# Side-chain replacements in a minibinder against TusB

The target is sulfurtransferase complex subunit TusB.

Target sequence: MLHTLMKSPYFIDLDTMFLMVDLNDDIIMLQDGVIFAVDENFVLTYKSYINIIYILKEDLEARGLKNINSSFKVINYIQFVQLTFKHTTQMNW

Starting minibinder: RIRLLNAPERMDVRRGRLFRAEVRGRELYEWIAGENVWPMSADRDADGDLLLTPVSPDSAMSRSSVRRSPDPRIITIGSKVFTEVDADDLQ

The two are predicted to dock like this:
Amino acid sequence: MLHTLMKSPYFIDLDTMFLMVDLNDDIIMLQDGVIFAVDENFVLTYKSYINIIYILKEDLEARGLKNINSSFKVINYIQFVQLTFKHTTQMNW
Amino acid sequence: RIRLLNAPERMDVRRGRLFRAEVRGRELYEWIAGENVWPMSADRDADGDLLLTPVSPDSAMSRSSVRRSPDPRIITIGSKVFTEVDADDLQ
């Protein structure tokens, strides 16, 4: 399953979301969801999940966000399309 | 008792079905109506009633995410096994 985050971290029950995250799932941050990458509380709290979290480069650049944790997988739009083909199901949070 | 809060019309609270799993010592709830599955945030009020709110009311998982079992009260999503919650517990 591909889990999509498009909203600011303050509006999502992240504990419930991460209970739903299963083996072989991936997470993608798009739009305002990319703000999670610079949220220290998010990074510390969910450190064990960062290796399955992808971030769209174009959305980071549109918001001027820099100096993100290197464990996140920053991808371009072509790689994002490839990520959507990996998964047969999705959830927008 | 179980109460649904902030349920969008698509959840069809009269015809939908509630499912529960235990995951890492915590309860995970899913509401299923039509072709949609809603993960639910769970809380309890002062009387101990379970309050369920869709985590993302504007979006849901597809029912294609659900694997069926021979028992119609049991479903699987990923590695998680959910059991239907009895309608008598719903308000």

All structures and changes in binding described here are computed predictions, not measurements.

## The helical face around T16 and L19, and the flanking loops

The first design carries L28Y/V55A. In the starting binder, strand residue L28 rests against target L19 and M20, while loop residue V55 meets target D13, T16 and W93. The design underperforms the start in silico. Y28 trades L19 for T16, and A55 gains a backbone hydrogen bond to D13 but leaves W93. Either loss of nonpolar contact could be responsible.

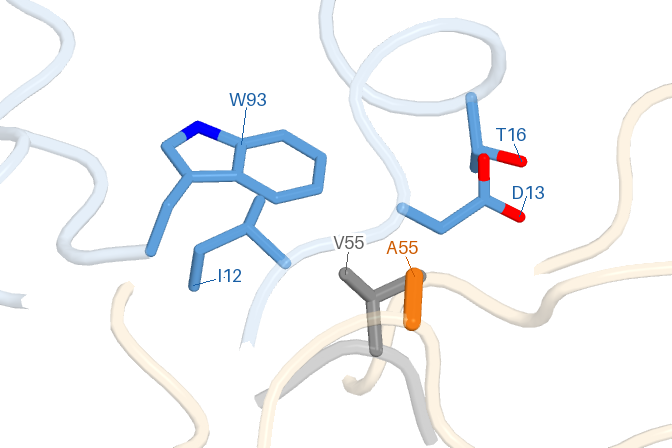
V55A beside target I12, D13, T16 and W93, with the old side chain gray, the new one orange and target residues blue. The close-ups each come from a single predicted structure, whose polar contacts are dashed; the text goes by what most predictions agree on, which may be fewer bonds.

E27F/S65A, also made from the start, changes a strand glutamate that grazes target L19 and a loop serine that skims target M1 and T89. Predicted affinity increases, and both replacements are carried forward. A65 settles against T89, whereas F27 makes no lasting target contact. A methyl group may suit the threonine surface better than a hydroxyl does, although an indirect effect of F27 is also possible.

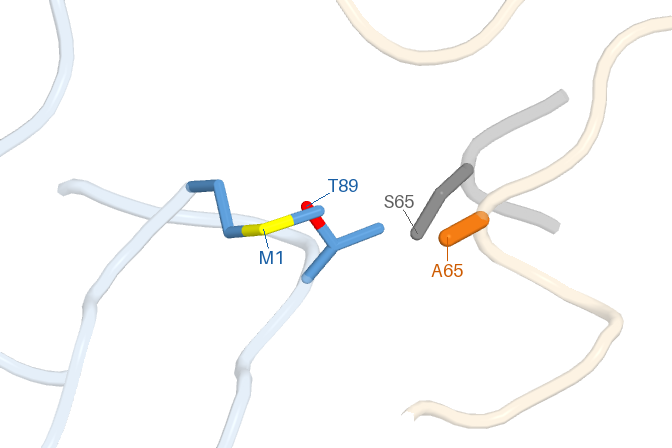
S65A with target M1 and T89.

In the best design so far, binder R26 hydrogen bonds to target T16 and lies against L19, while binder I77 brushes target M1 and D22. Replacing these strand residues, as R26M/I77N, has a strongly negative predicted effect. The binder adopts a different pose, with M26 against L19 and M20 and N77 just reaching target K7. Losing a hydrogen bond donor or making a nonpolar strand position polar might each cause the shift.

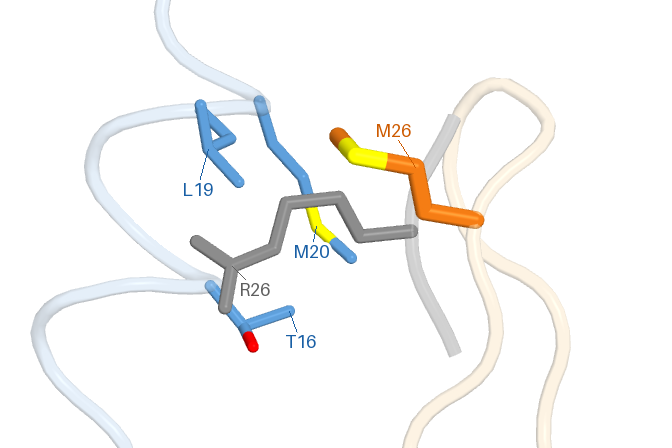
R26M with target T16, L19 and M20, the old binder laid onto the new pose.

R24Y/A65G alters two binder loops, where R24 hydrogen bonds to target Y49 and A65 contacts target T89. The calculation strongly disfavors it. Y24 loses the bond and only grazes target L19, and G65 scarcely reaches T89. A rigid ring probably cannot reproduce the flexible polar reach of arginine, and glycine offers no side chain for packing.

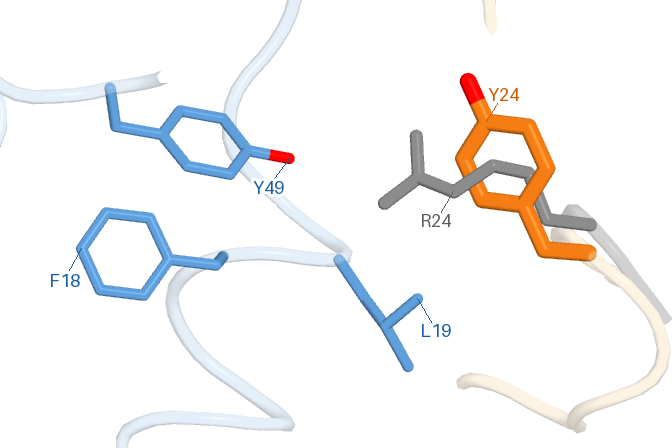
R24Y with target F18, L19 and Y49.

## The methionine patch and its polar rim

Binder E30, on a strand, lies against target M20, and binder M61, in a loop, against target M91. With E30L/M61Y, predicted affinity decreases. L30 retains M20 and Y61 spreads across target M1, M20 and M91, but the hydrogen bonds from binder R26 to T16 and from binder V55 to D13 disappear. One possible cost is placing the tyrosine hydroxyl among nonpolar methionines.

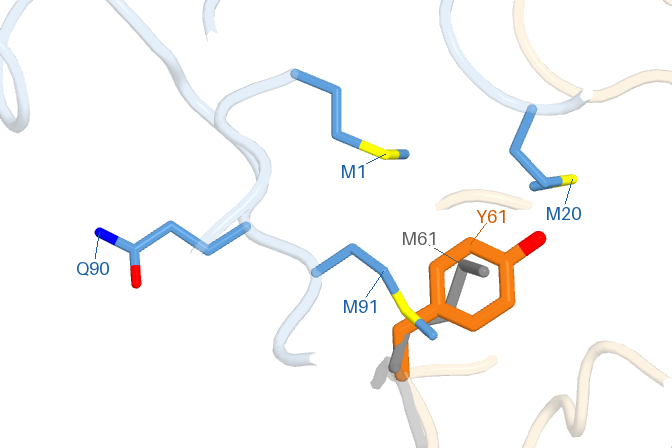
M61Y with target M1, M20, Q90 and M91.

The next design is A60L/K80M. Loop residue A60 makes only glancing contact with target M91 and N92. Strand residue K80 lies along target M20, hydrogen bonds to the backbone of L19 and M20, and forms a salt bridge with D22. The design underperforms by a wide margin in silico. L60 gains a backbone hydrogen bond to N92, but M80 keeps only the M20 packing. Methionine mimics the hydrocarbon stem of lysine without its charged tip, a likely source of the loss.

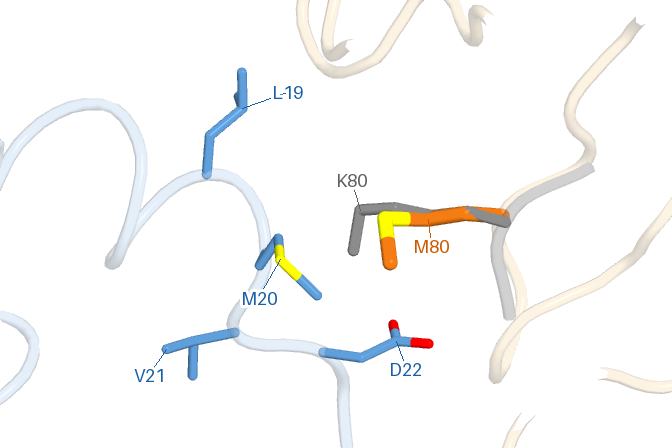
K80M with target L19, M20, V21 and D22.

S41R/M61Y replaces a strand serine that hydrogen bonds to target D13, together with the methionine facing target M91. The predicted effect is negative. R41 touches D13 but forms neither a hydrogen bond nor a salt bridge, and Y61 contacts target M1 and M91. Despite its complementary charge, arginine may be too long to engage an aspartate that serine already reaches.

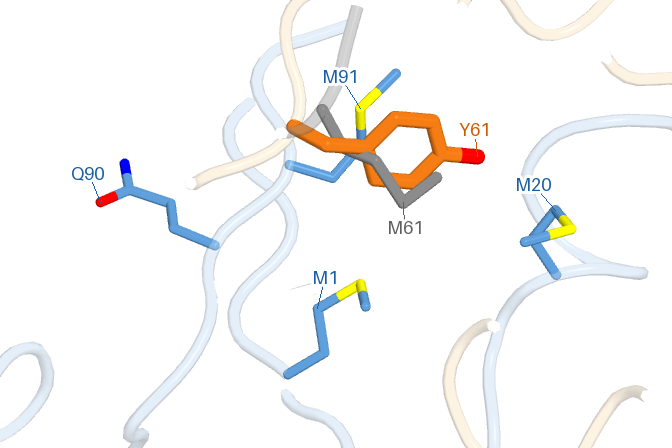
M61Y beside target M1, M20, Q90 and M91.

Within one binder loop, S59 contacts target W93 and M61 contacts target M91. S59L/M61Q sharply decreases predicted affinity. L59 leaves W93 for target K7, while Q61 keeps M91 and hydrogen bonds to the backbone of target N92. Binder P39 also loses its contacts with M20 and M91, suggesting that the new bond does not repay the disturbed nonpolar packing.

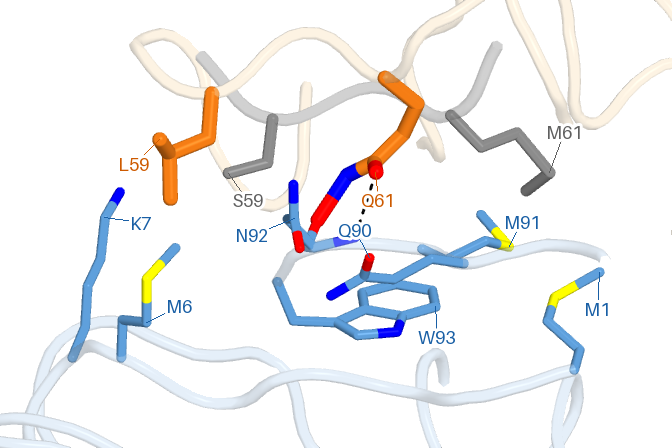
S59L/M61Q with target K7, M91, N92, W93 and nearby residues.

R24F/E30M exchanges the arginine bonded to target Y49 and the glutamate beside target M20. The pair is disfavored by the calculation. M30 preserves the M20 contact, but F24 merely brushes target L19. As with tyrosine, the loss of arginine's hydrogen bonding at this edge is a plausible cause.

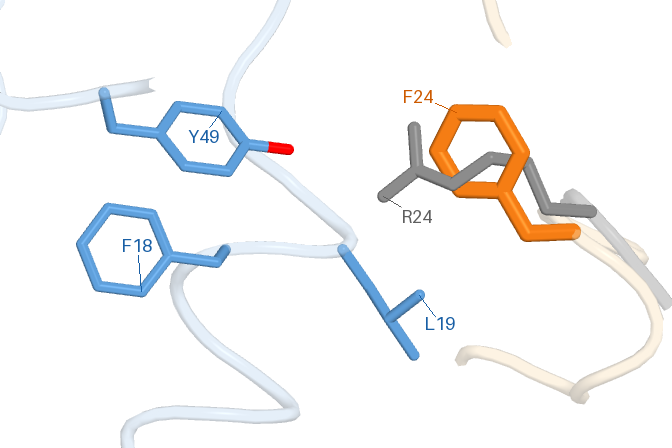
R24F with target F18, L19 and Y49.

S56I/K80L changes a loop serine lying against target I12 and W93, and the lysine that engages target L19, M20 and D22. Predicted affinity decreases greatly. No reliable binding arrangement emerges, so contacts cannot explain the result, although removing the charge at position 80 is again a reasonable suspect.

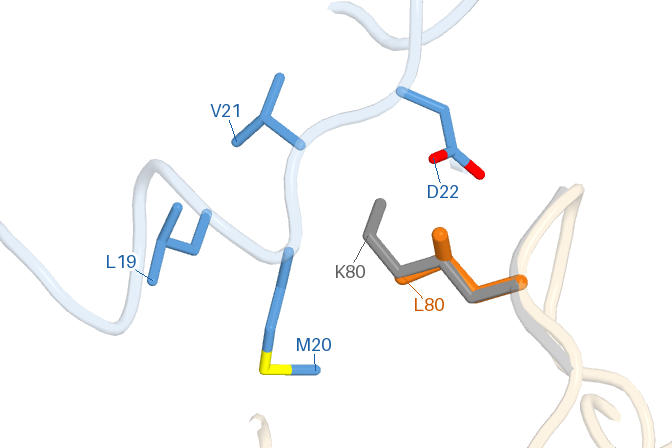
K80L with target L19, M20, V21 and D22, the variant laid onto the earlier design's pose.

## The C-terminal strand and the region around D22

In the binder loop alongside the target's C-terminal strand, M61 meets target M91 and S64 lightly touches target T89. M61F/S64D leaves predicted affinity about the same and is not retained. F61 reaches target M1, M20, T89 and M91, while D64 has no persistent partner. A ring without a hydroxyl appears tolerable here, but its wider contact brings no net gain in this pairing.

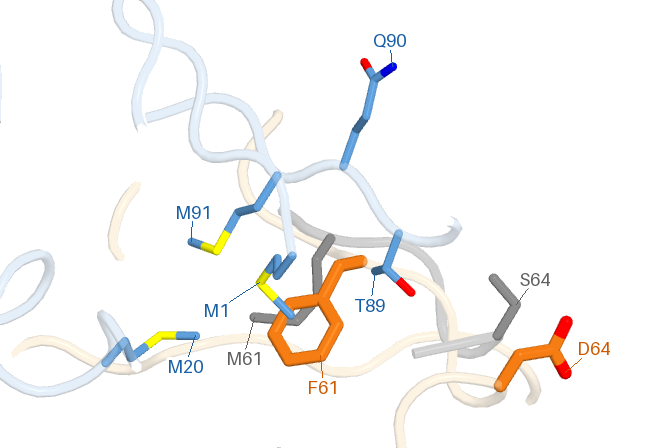
M61F/S64D with target M1, M20, T89, Q90 and M91.

E30V/A60T replaces the glutamate against target M20 and the alanine at the fringe of target M91 and N92. It outperforms the best design so far in silico, and both replacements are kept. V30 largely withdraws from M20, and the T60 backbone hydrogen bonds to that of N92. Binder S56 and R24 gain bonds to target K7 and the F18 backbone, respectively, while the R26 bond to T16 and the V55 bond to D13 are lost. Closer pairing with the target strand may help, although L60 makes the same backbone bond in a disfavored design.

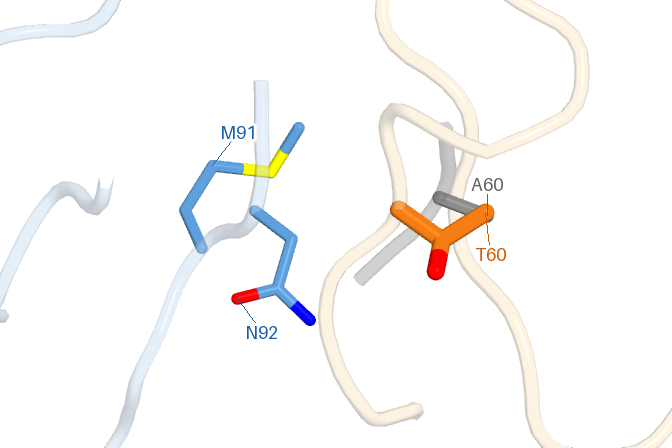
A60T with target M91 and N92.

Binder R26 now simply rests on target L19, while K80 retains its bonds to target L19, M20 and D22. The predicted effect of R26H/K80R is roughly neutral, and the pair is not adopted. H26 keeps the L19 contact. R80 preserves the salt bridge and extends the backbone hydrogen bonding to target V21, which suggests that either positively charged donor can serve here.

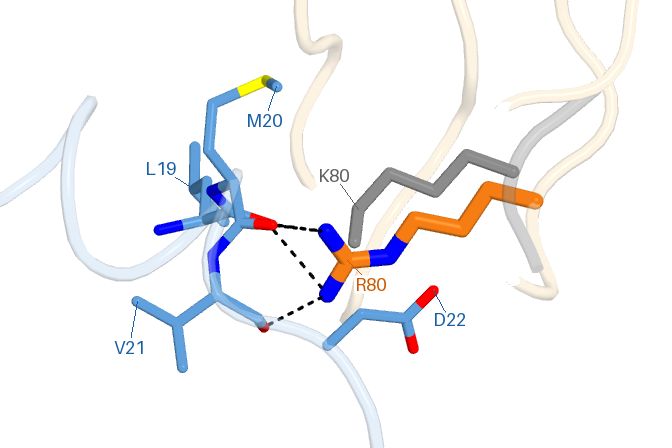
K80R with target L19, M20, V21 and D22.

S59F/R63E changes the loop serine against target W93 and a loop arginine with no stable target contact. The calculation favors this design, which becomes the best so far. F59 lies across target M91, N92 and W93, E63 remains unengaged, and binder R24 bonds to Y49 again. Unlike leucine, the flat ring stays with W93 and may cover this strand more effectively. An electrostatic contribution from R63E cannot be excluded.

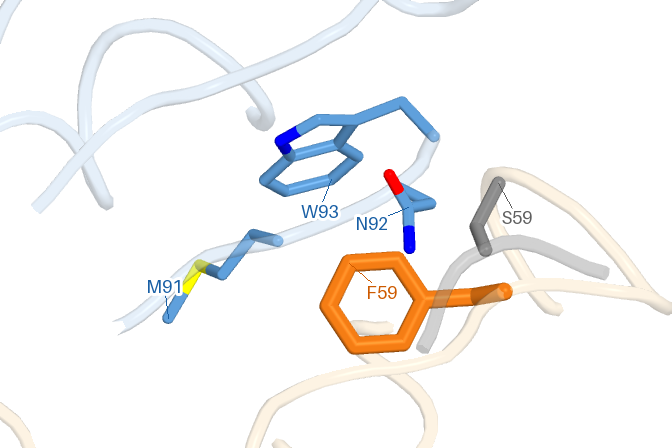
S59F with target M91, N92 and W93.

## The binder strands over L19 and M20

R26Q/L28F alters neighbors on one strand face, where R26 contacts target L19 and L28 contacts both L19 and M20. The predicted effect is strongly negative. Q26 hardly reaches L19, and F28 shifts to target T16 and M20, just as tyrosine does. Binder P39 loses M20, and R24 loses its bond to Y49. Uncovering L19 and crowding the helix with a ring may both contribute.

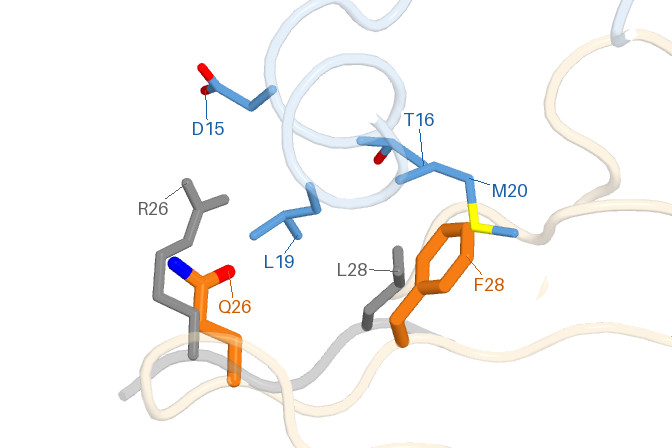
R26Q/L28F with target D15, T16, L19 and M20.

L28I/K80F replaces the same leucine over target L19 and M20, along with the lysine paired with target D22. The design underperforms in silico. I28 keeps both of leucine's partners, whereas F80 lies against M20 and D22 without the salt bridge or hydrogen bonds. The backbone of binder S79 also releases D22, making position 80 the likelier source of the penalty.

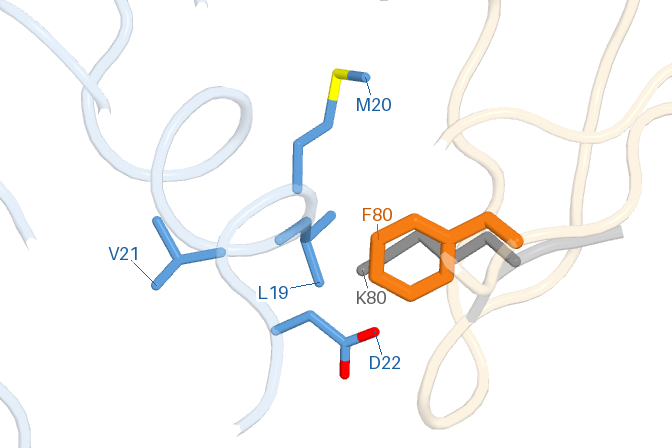
K80F with target L19, M20, V21 and D22.

L28W/S62K combines a replacement over target L19 and M20 with one at a loop serine that contacts target T89 and hydrogen bonds to the Q90 backbone through both its backbone and its hydroxyl. Predicted affinity decreases steeply. The binder cannot be placed with confidence, leaving no contacts to interpret. Tryptophan may be too bulky for the helix surface, and lysine is unlikely to reproduce serine's short hydrogen bonding reach.

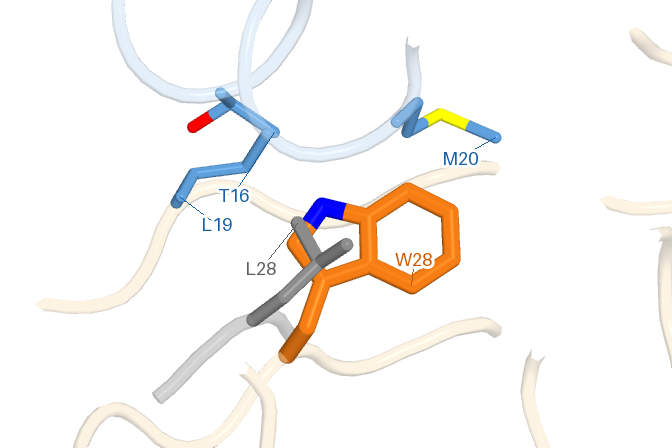
L28W with target T16, L19 and M20.

## The interface as a whole

The best design overall carries E27F/E30V/S59F/A60T/R63E/S65A. It far outperforms the start in silico, and its interface is predicted with confidence.

Final minibinder: RIRLLNAPERMDVRRGRLFRAEVRGRFLYVWIAGENVWPMSADRDADGDLLLTPVSPDFTMSESAVRRSPDPRIITIGSKVFTEVDADDLQ

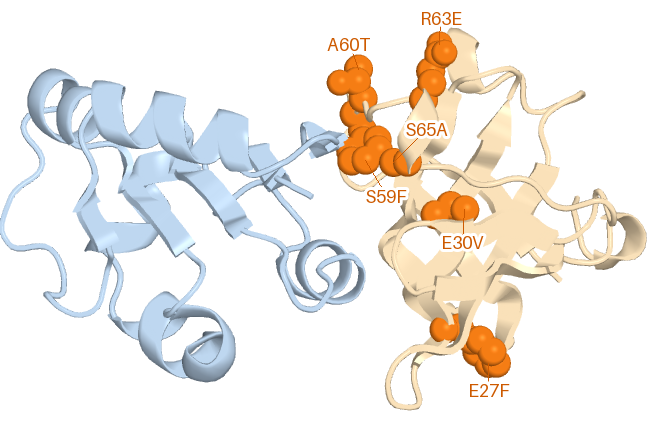
The final complex, with the target pale blue, the binder pale orange and side chains that differ from the start as orange spheres.

Because every replacement is made in a pair, preferences at single positions remain inferences. Over target L19 and M20, the predictions favor a compact aliphatic side chain at binder position 28, supported by V23, P39, F82 and a residue at 26 that keeps contact with L19, such as arginine or histidine. Around this nonpolar patch they favor polar anchors: lysine or arginine at 80 with S79 for target D22, arginine at 24 for target Y49, and serine at 41 for target D13.

Along the target's C-terminal strand, the favored binder loop pairs T60 with N92 and S62 with Q90. It places phenylalanine at 59 over M91 to W93, methionine or perhaps phenylalanine at 61 against M91, and alanine at 65 against T89, while S56 and D58 engage target K7. The predictions disfavor designs with an uncharged residue at 80, an aromatic ring at 24 or 28, methionine or glutamine at 26, or tyrosine or glutamine at 61. On thinner evidence, they also argue against enlarging the serines at 41, 56 and 62.